The target is a DUF721 domain-containing protein from a Patescibacteria bacterium, and the sequence shown may be just one domain of it. Its site is a surface of helices and loops, largely nonpolar toward the N-terminus and more charged further along.

Target sequence: MFSLADLLKNHPVPGFKEAAVRADCAEVLTTVLGVSVPVQKLKYDGGVLTLSVAPVIKSAALLKQKEIESAFSERGLDLKEIR

Starting minibinder: MSKDKEIERRIEKGLDVIEKKAEKKGEKDGPEIRKAVRIIRALLQENPEQALRLVKIVIAYLN

Predicted complex (target, then binder):
Amino acid sequence: MFSLADLLKNHPVPGFKEAAVRADCAEVLTTVLGVSVPVQKLKYDGGVLTLSVAPVIKSAALLKQKEIESAFSERGLDLKEIR
Amino acid sequence: MSKDKEIERRIEKGLDVIEKKAEKKGEKDGPEIRKAVRIIRALLQENPEQALRLVKIVIAYLN
């Protein structure tokens, strides 16, 4: 079955895998928190998710950290800490 | 740099093209297109030239 992922295998873009991880992080956060968390407002490295968001949104993320960890794990991503 | 600003402008125009082509094919808000746009915006922060390459690839996919 043809897909965008299949197309990219034939035309590799440097940095794609790292960007895809950040996109997955943004999607999980948006889904769990119910508000949009743009990729520009997050950094994910070494299992640490750093959020440059409003304090109320960061507090919500910390409160729901177990749910976020579970969703990350389903995508093969380790989440050790939210900052 | 003026060059980085021009690349950003081309990327924004390319994202408009992606939206219009996806709409024509009935895929505007599909999960693959939504993810590709997020990836492009993530790349733009780190490597604008590679973000532009990805824009071109997605446009070709939609043609």
């Amino acid at each position: 079955m043809f897909s965008l992922a299949d197309l990219l295998k034939n035309h590799p873009v440097p940095g794609f895998k790292e960007a895809a991880v950040r996109a997955d992080c943004a999607e999980v956060l948006t889904t769990v928190l119910g508000v949009s968390v743009p990729v520009q407002k997050l950094k994910y490295d070494g299992g640490v998710l750093t959020l440059s968001v409003a304090p109320v949104i960061k507090s919500a993320a910390l409160l729901k950290q177990k749910e976020i960890e579970s969703a990350f794990s389903e995508r093969g991503l380790d989440l050790k800490e939210i900052r | 740099m003026s060059k980085d600003k021009e690349i950003e402008r081309r990327i924004e125009k390319g994202l408009d093209v992606i939206e219009k082509k996806a709409e024509k094919k009935g895929e505007k808000d599909g999960p693959e297109i939504r993810k590709a746009v997020r990836i492009i915006r993530a790349l733009l922060q780190e490597n604008p030239e590679q973000a532009l390459r990805l824009v071109k690839i997605v446009i070709a996919y939609l043609n």

The binder meets the site with its second and third helices. Every structure and every verdict on binding here comes from computation, and none from experiment. Each variant is built on the best design so far, called the incumbent, and compared with it. Residues belong to the binder unless marked as the target's.

Q: In the starting design, K35 forms a salt bridge with target D24, R41 grazes target V39 and Q40, and L54 rests on target L8. What does K35E/R41I/L54A do?

A: It ranks lower, with no reliable binding pose. Glutamate would face a like charge at target D24 and alanine would give up nonpolar surface, so either could contribute.

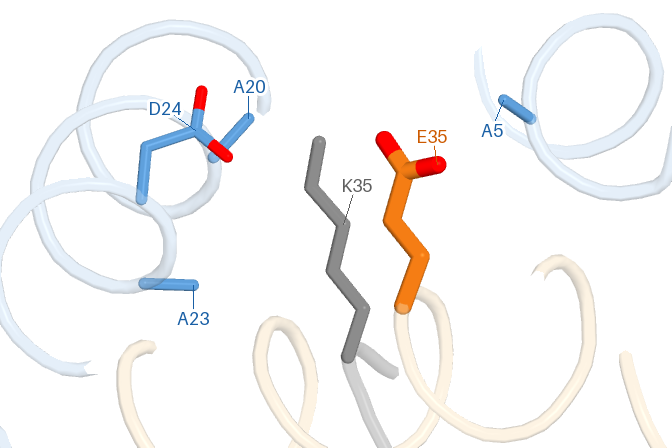
K35E near target A20, A23 and D24, with the old side chain gray, the new one orange and target residues blue. In every panel, a dashed line is a polar contact in that particular model; the discussion ignores those that don't recur across predictions.

Q: R38 lies against target A23 and E27, L43 covers target G15 and A19, and K35 pairs with target D24. How does K35R/R38K/L43Q fare?

A: Predicted affinity is lower, and the binder cannot be placed with confidence. Both basic positions keep their charge, which makes the polar glutamine on a nonpolar patch a suspect, though not a proven one.

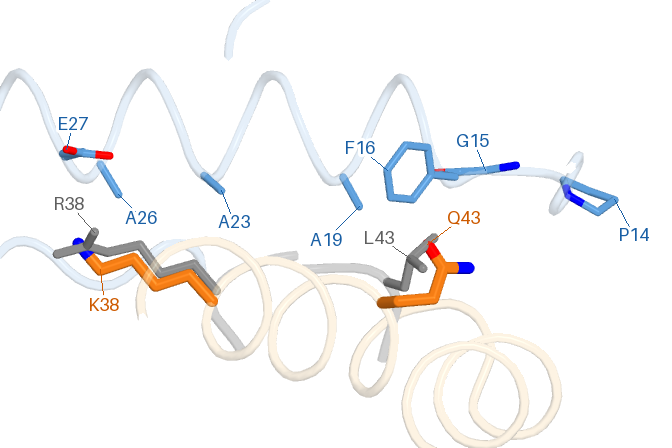
R38K and L43Q with target G15, A19, A23 and E27.

Q: What about K35R alone, at the salt bridge to target D24?

A: It ranks far higher and becomes the incumbent. The salt bridge persists, and arginine's longer reach and broad guanidinium group probably engage the carboxylate better. The previous variant's setback therefore points to R38K, L43Q or both.

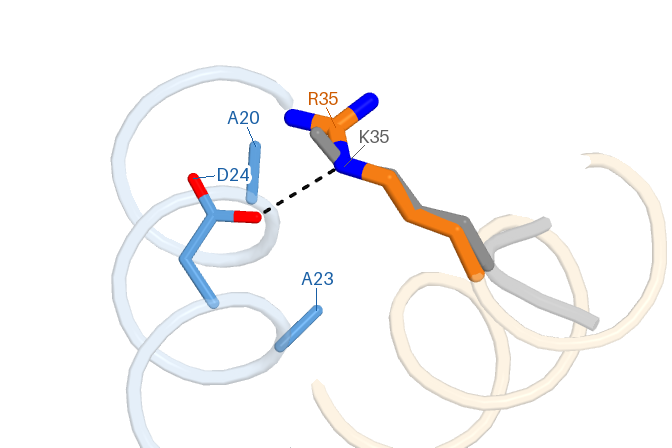
K35R beside target A20, A23 and D24.

Q: R35 now pairs with target D24, and Q45 hydrogen-bonds to target R22 and touches target Q40. Q50 meets target V13 and P14, while Y61 covers target S3, L4 and L7. What follows from R35K/Q45A/Q50N/Y61A?

A: The set is predicted to weaken binding greatly. K35 contacts target L4 instead of D24, and A45 only brushes target R22. N50 hydrogen-bonds to the backbone of target P14, and A61 touches target F2 and L7. Undoing the arginine gain and losing the Q45 hydrogen bond are plausible causes.

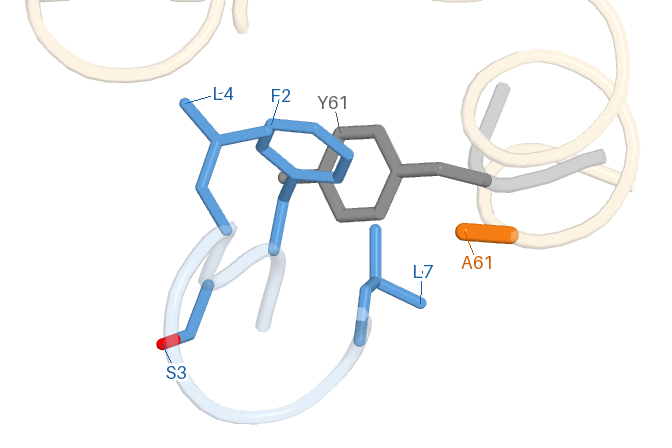
Y61A with target F2, S3, L4 and L7.

Q: I11 in the first helix and D29 in a loop make no lasting target contact, while R53 hydrogen-bonds to the backbone of target P12. How does I11V/D29N/R53E compare?

A: Predicted affinity is higher, and all three substitutions are carried forward. E53 lies against target V13, and E32 gains contact with target L4, including a backbone hydrogen bond. V11 and N29 stay off the interface. The binder may sit better overall, but no single substitution can take the credit.

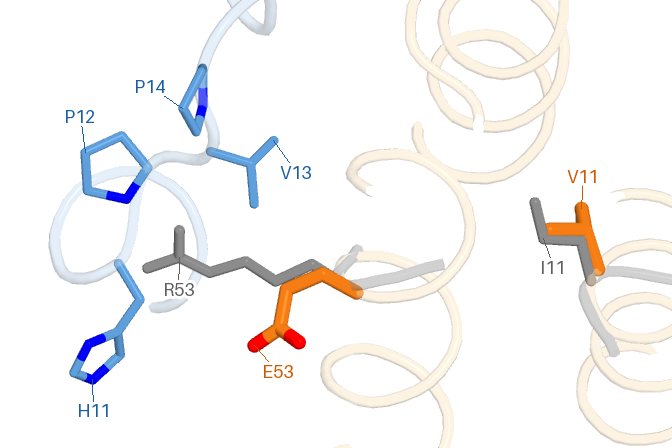
R53E and I11V, shown with target H11, P12, V13 and P14.

Q: In this incumbent, R34 forms a salt bridge with target E27. What is the effect of R34F?

A: It is predicted to be deleterious. F34 finds no stable partner, and R38 also loses its salt bridge to target E27 and its contact with target A26. An uncharged ring seems a poor match for this acidic spot.

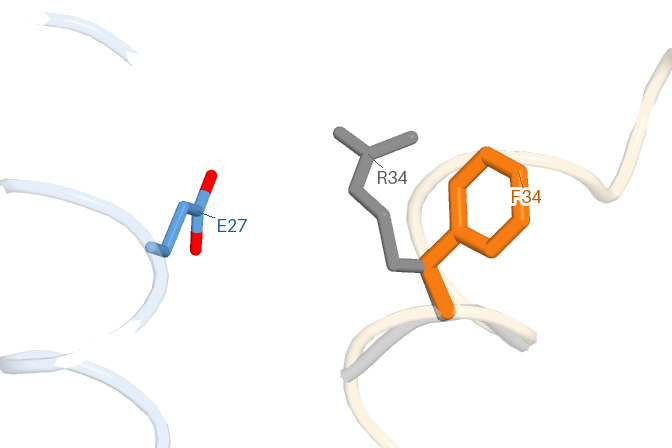
R34F and target E27.

Q: R41 and Q45 both touch target Q40, and Q45 hydrogen-bonds to target R22. Q50 meets target V13 and P14, and L54 meets target L8. Where does R41T/Q45S/Q50M/L54M rank?

A: Far lower. T41 touches target V39 and Q40, M50 keeps its predecessor's partners, and M54 extends to target V13 and F16, but S45 loses contact. Serine is probably too short to reach target R22, and the wider nonpolar contact does not rescue the set.

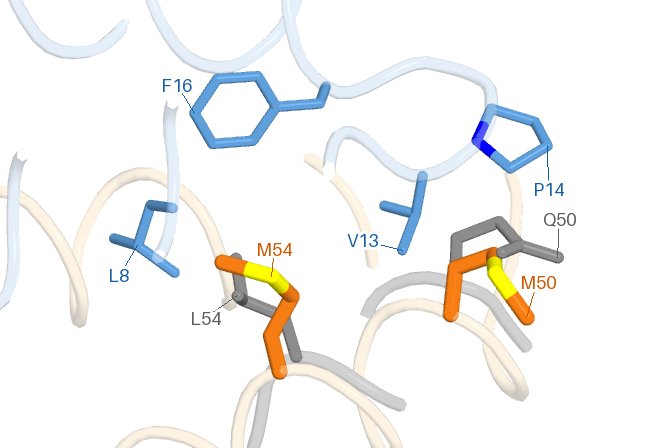
L54M and Q50M with target L8, V13, P14 and F16.

Q: A22 is off the interface, Q50 lies against target V13 and P14, and I57 touches target L7. What does A22L/Q50N/I57L bring?

A: The variant ranks lower. L22 makes no contact, N50 hydrogen-bonds to the backbone of target P14, and L57 meets target H11 instead of L7. E46 gains a salt bridge to target R22 and Y61 a hydrogen bond to the backbone of target L4. However, R34 lets go of target E27 and R38 of target A26. These mixed changes offer no clear cause.

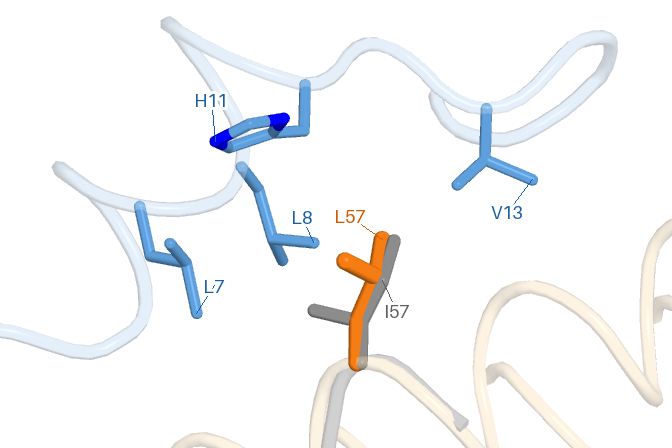
I57L among target L7, L8, H11 and V13.

Q: R35 pairs with target D24, A42 nestles against target A19, R22 and V39, and I57 touches target L7. What happens with R35E/A42L/I57T?

A: Predicted affinity is much lower, and no dependable pose emerges. Glutamate likely repels target D24, leucine may overfill the space that alanine occupies, and threonine brings a hydroxyl to a nonpolar contact.

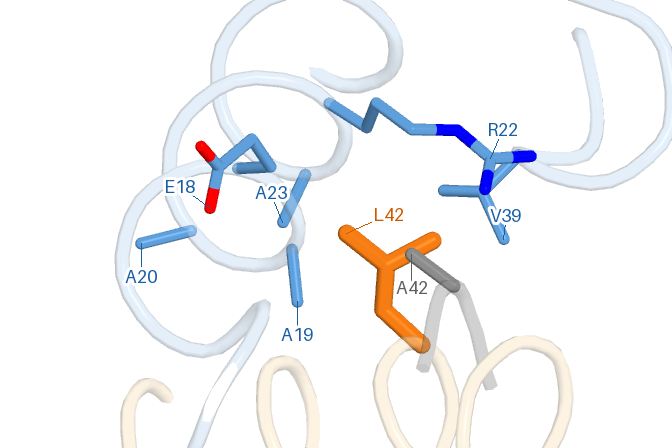
A42L with target A19, R22, A23 and V39.

Q: Beside the bridge from R35 to target D24, R38 spans target A23, A26 and E27, forming a salt bridge with the last. L54 rests on target L8. How does R35S/R38Q/L54F do?

A: It is predicted to be strongly deleterious. S35 loses contact, Q38 touches target A23 and V39, and F54 adds target F16. E32 also loses its hydrogen bond to target L4, and E53 leaves target V13. Removing both positive charges from the acidic patch probably outweighs anything the ring offers.

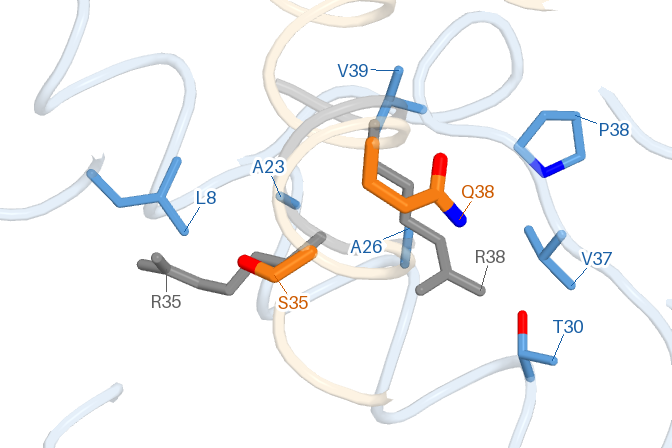
R38Q and R35S with target A23, A26, T30 and V39.

Q: A22 has no target partner, Q50 meets target V13 and P14, I57 meets target L7, and Y61 covers target S3, L4 and L7. What comes of A22L/Q50N/I57L/Y61A?

A: It is predicted to strengthen binding and becomes the incumbent. N50 hydrogen-bonds to the backbone of target P14, L57 sits on target L7, and A61 only skims the target's N-terminal stretch. E32 gains target A5, A36 gains target L8 and L54 gains target V13. The bridge from R34 to target E27 goes, as do the E32 hydrogen bond and the R38 contact with target A26.

Since A22L/Q50N/I57L ranks lower without it, Y61A makes the difference in this background. Removing the bulky ring may let the target's first helix settle against the binder, although that is not enough in the earlier set containing R35K.

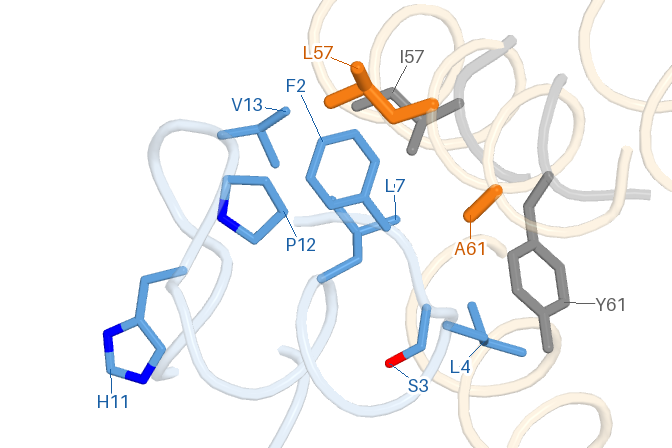
Y61A and I57L with target F2, S3, L4 and L7.

Q: N50 now hydrogen-bonds to the backbone of target P14, L54 covers target V13 and F16, L57 meets target L7, and A61 skims target F2, S3, L4 and L7. What is the result of N50L/L54A/L57K/A61V?

A: The design ranks far lower, and its placement is uncertain. Leucine cannot make the asparagine's side-chain hydrogen bond, alanine covers less surface, and lysine puts a charge by a target leucine. Together they probably undo the third helix's fit.

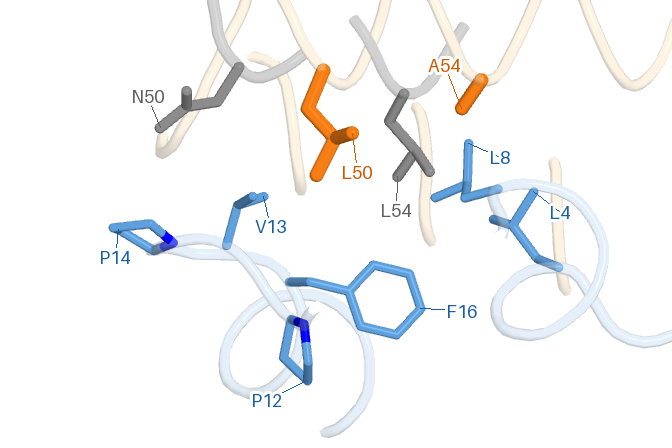
N50L and L54A with target L8, V13, P14 and F16.

Q: K24 lies in a binder loop with no lasting target contact. What does K24A do?

A: Predicted affinity is lower. A24 also stays clear of the target, and I33 gains contact with target L4. The contacts do not explain the decline.

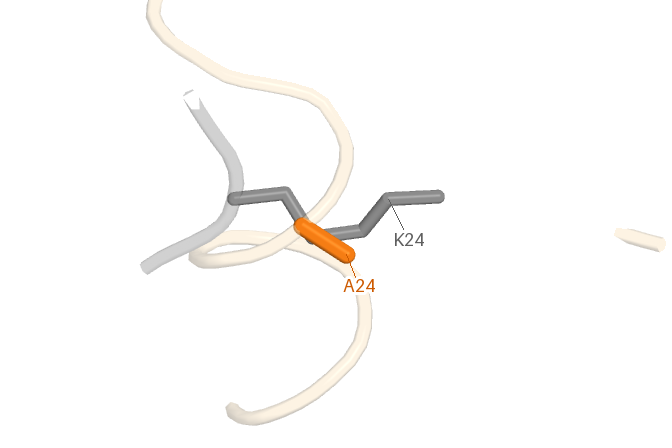
K24A, with no target residue close enough to draw.

Q: E19 and V37 have no regular target partners, and I33 grazes target L4. How does E19R/I33V/V37I compare?

A: It ranks lower. R19 and I37 remain off the interface and V33 touches target F2, while R41 loses target Q40 and A42 loses target R22. Altered packing within the binder may shift the second helix.

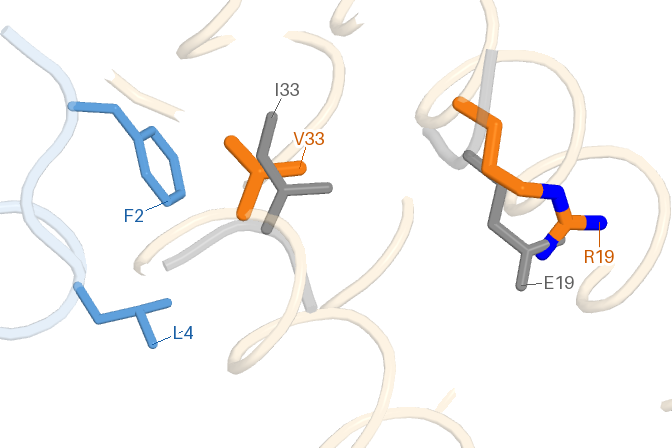
I33V and E19R, shown with target F2 and L4.

Q: I39 sits against target F16, A19 and A20, E53 against target V13, and L54 against target V13 and F16. Where does I39R/E53L/L54Y land?

A: A large drop in affinity is predicted, with no trustworthy pose. Arginine would push a charge into the nonpolar center of the site, and tyrosine may add crowding, but their effects are not separated.

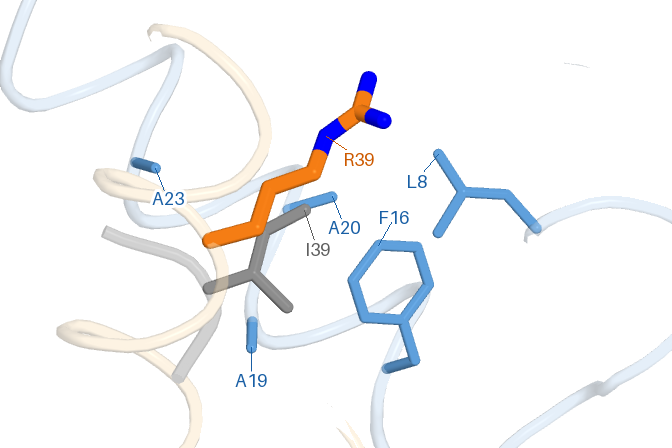
I39R with target L8, F16, A19 and A20.

Q: G30 is off the interface, Q45 hydrogen-bonds to target R22 and touches target Q40, and E53 meets target V13. What about G30A/Q45A/E53R?

A: The set is predicted to weaken binding. A30 makes no contact, A45 just brushes target Q40, and R53 keeps target V13. N29 and E32 pick up target F2, while E32 loses target A5, A36 loses target L8 and R38 loses target A23. The missing hydrogen bond to target R22 is a likely contributor, as in the other sets that shorten Q45.

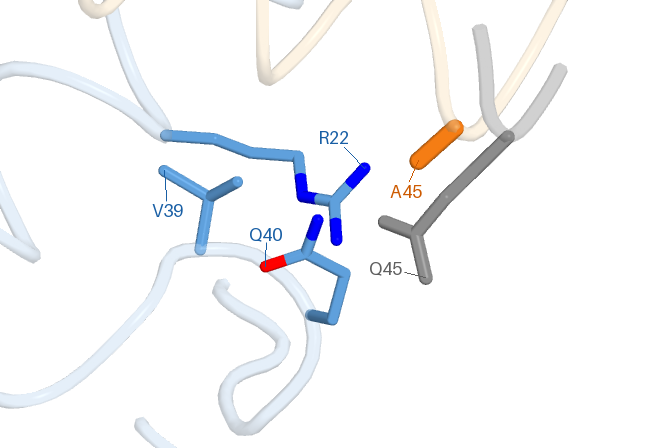
Q45A with target R22, V39 and Q40.

Q: L44 lies in the second helix without a lasting target contact. What is the effect of L44K?

A: It is predicted to be neutral, and the incumbent stays. K44 does not engage the target either, which probably explains why a charge is tolerated here.

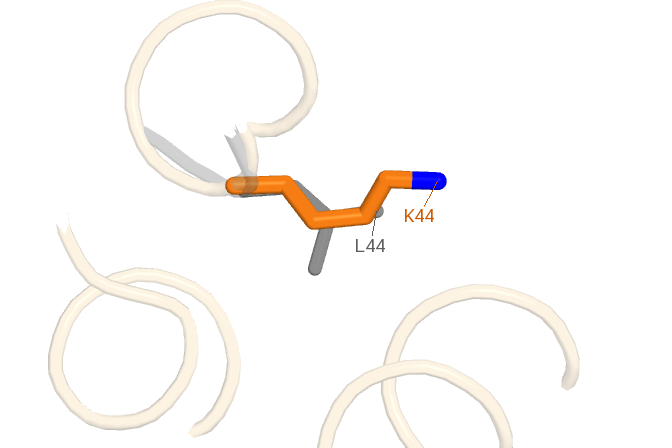
L44K, with no target residue near enough to show.

Q: R35 pairs with target D24, I39 covers target F16, A19 and A20, R41 touches target Q40, and L43 covers target G15 and A19. How does R35L/I39L/R41F/L43K fare?

A: It ranks much lower and yields no convincing pose. The set removes the charge facing target D24 and adds one over a nonpolar patch, and either could be costly. Little can be concluded about the conservative I39L.

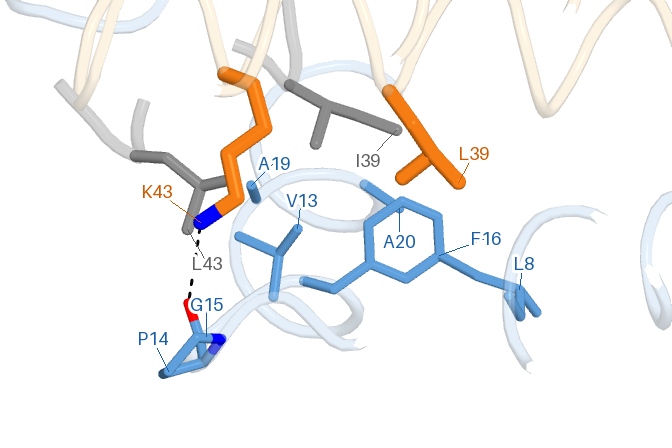
I39L and L43K with target G15, F16, A19 and A20.

Q: I39 and L43 share target A19, and also reach target F16 and G15 respectively. R41 touches target Q40, and L57 touches target L7. What does I39K/R41Y/L43R/L57V do?

A: Predicted affinity is far lower, and the binding arrangement is unresolved. Although R35 is retained, lysine and arginine would have to shed water to lie on a nonpolar surface, which is the likeliest cost.

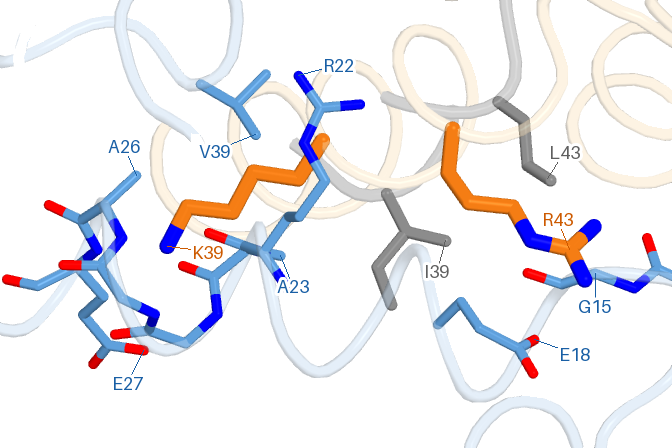
L43R and I39K, laid onto the incumbent's pose, with target P14, G15, R22 and A23.

The best design overall is the incumbent established by A22L/Q50N/I57L/Y61A. It differs from the start by I11V/A22L/D29N/K35R/Q50N/R53E/I57L/Y61A, ranks far higher, and has a confidently predicted interface.

Final sequence: MSKDKEIERRVEKGLDVIEKKLEKKGEKNGPEIRRAVRIIRALLQENPENALELVKLVIAALN

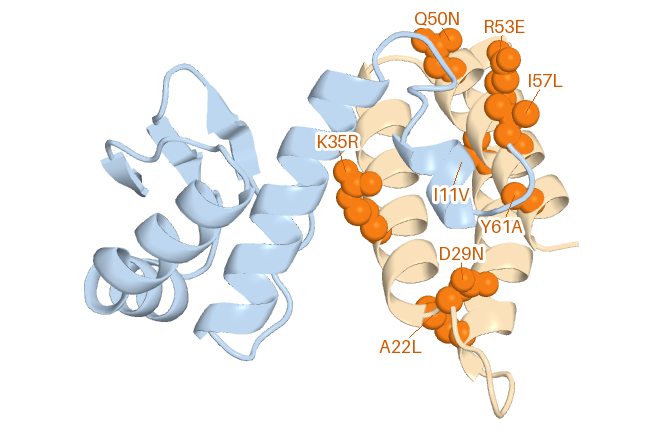
The final complex, with the target pale blue, the binder pale orange and side chains that differ from the start as orange spheres.

The predictions favor a nonpolar center with well-placed polar partners around it. The clearest preference is arginine at binder position 35, facing target D24, where it far outranks lysine. Nearby, the best design keeps R38 against target A23 and E27, and R34 is preferred to phenylalanine where that swap is tested. Position 45 appears to need a polar side chain long enough to reach target R22, as glutamine does.

In the center, the predictions favor aliphatic I39 and L43 over target G15, F16, A19 and A20, with a small A42 beside them. On the third helix, L54, L57 and V58 cover target V13, F16, L7 and L4, while N50 hydrogen-bonds to the backbone of target P14. Alanine at position 61 is favored over tyrosine in the company of L22, N50 and L57. Most of these preferences come from combined substitutions, so they are less certain than the one at position 35.

The changes to avoid, by these predictions, are an acidic or uncharged residue at binder position 35, charged or polar residues at 39 and 43, bulk at 42, and short side chains at 45 and 54. Positions away from the interface also need care, since L44K is neutral but K24A ranks lower.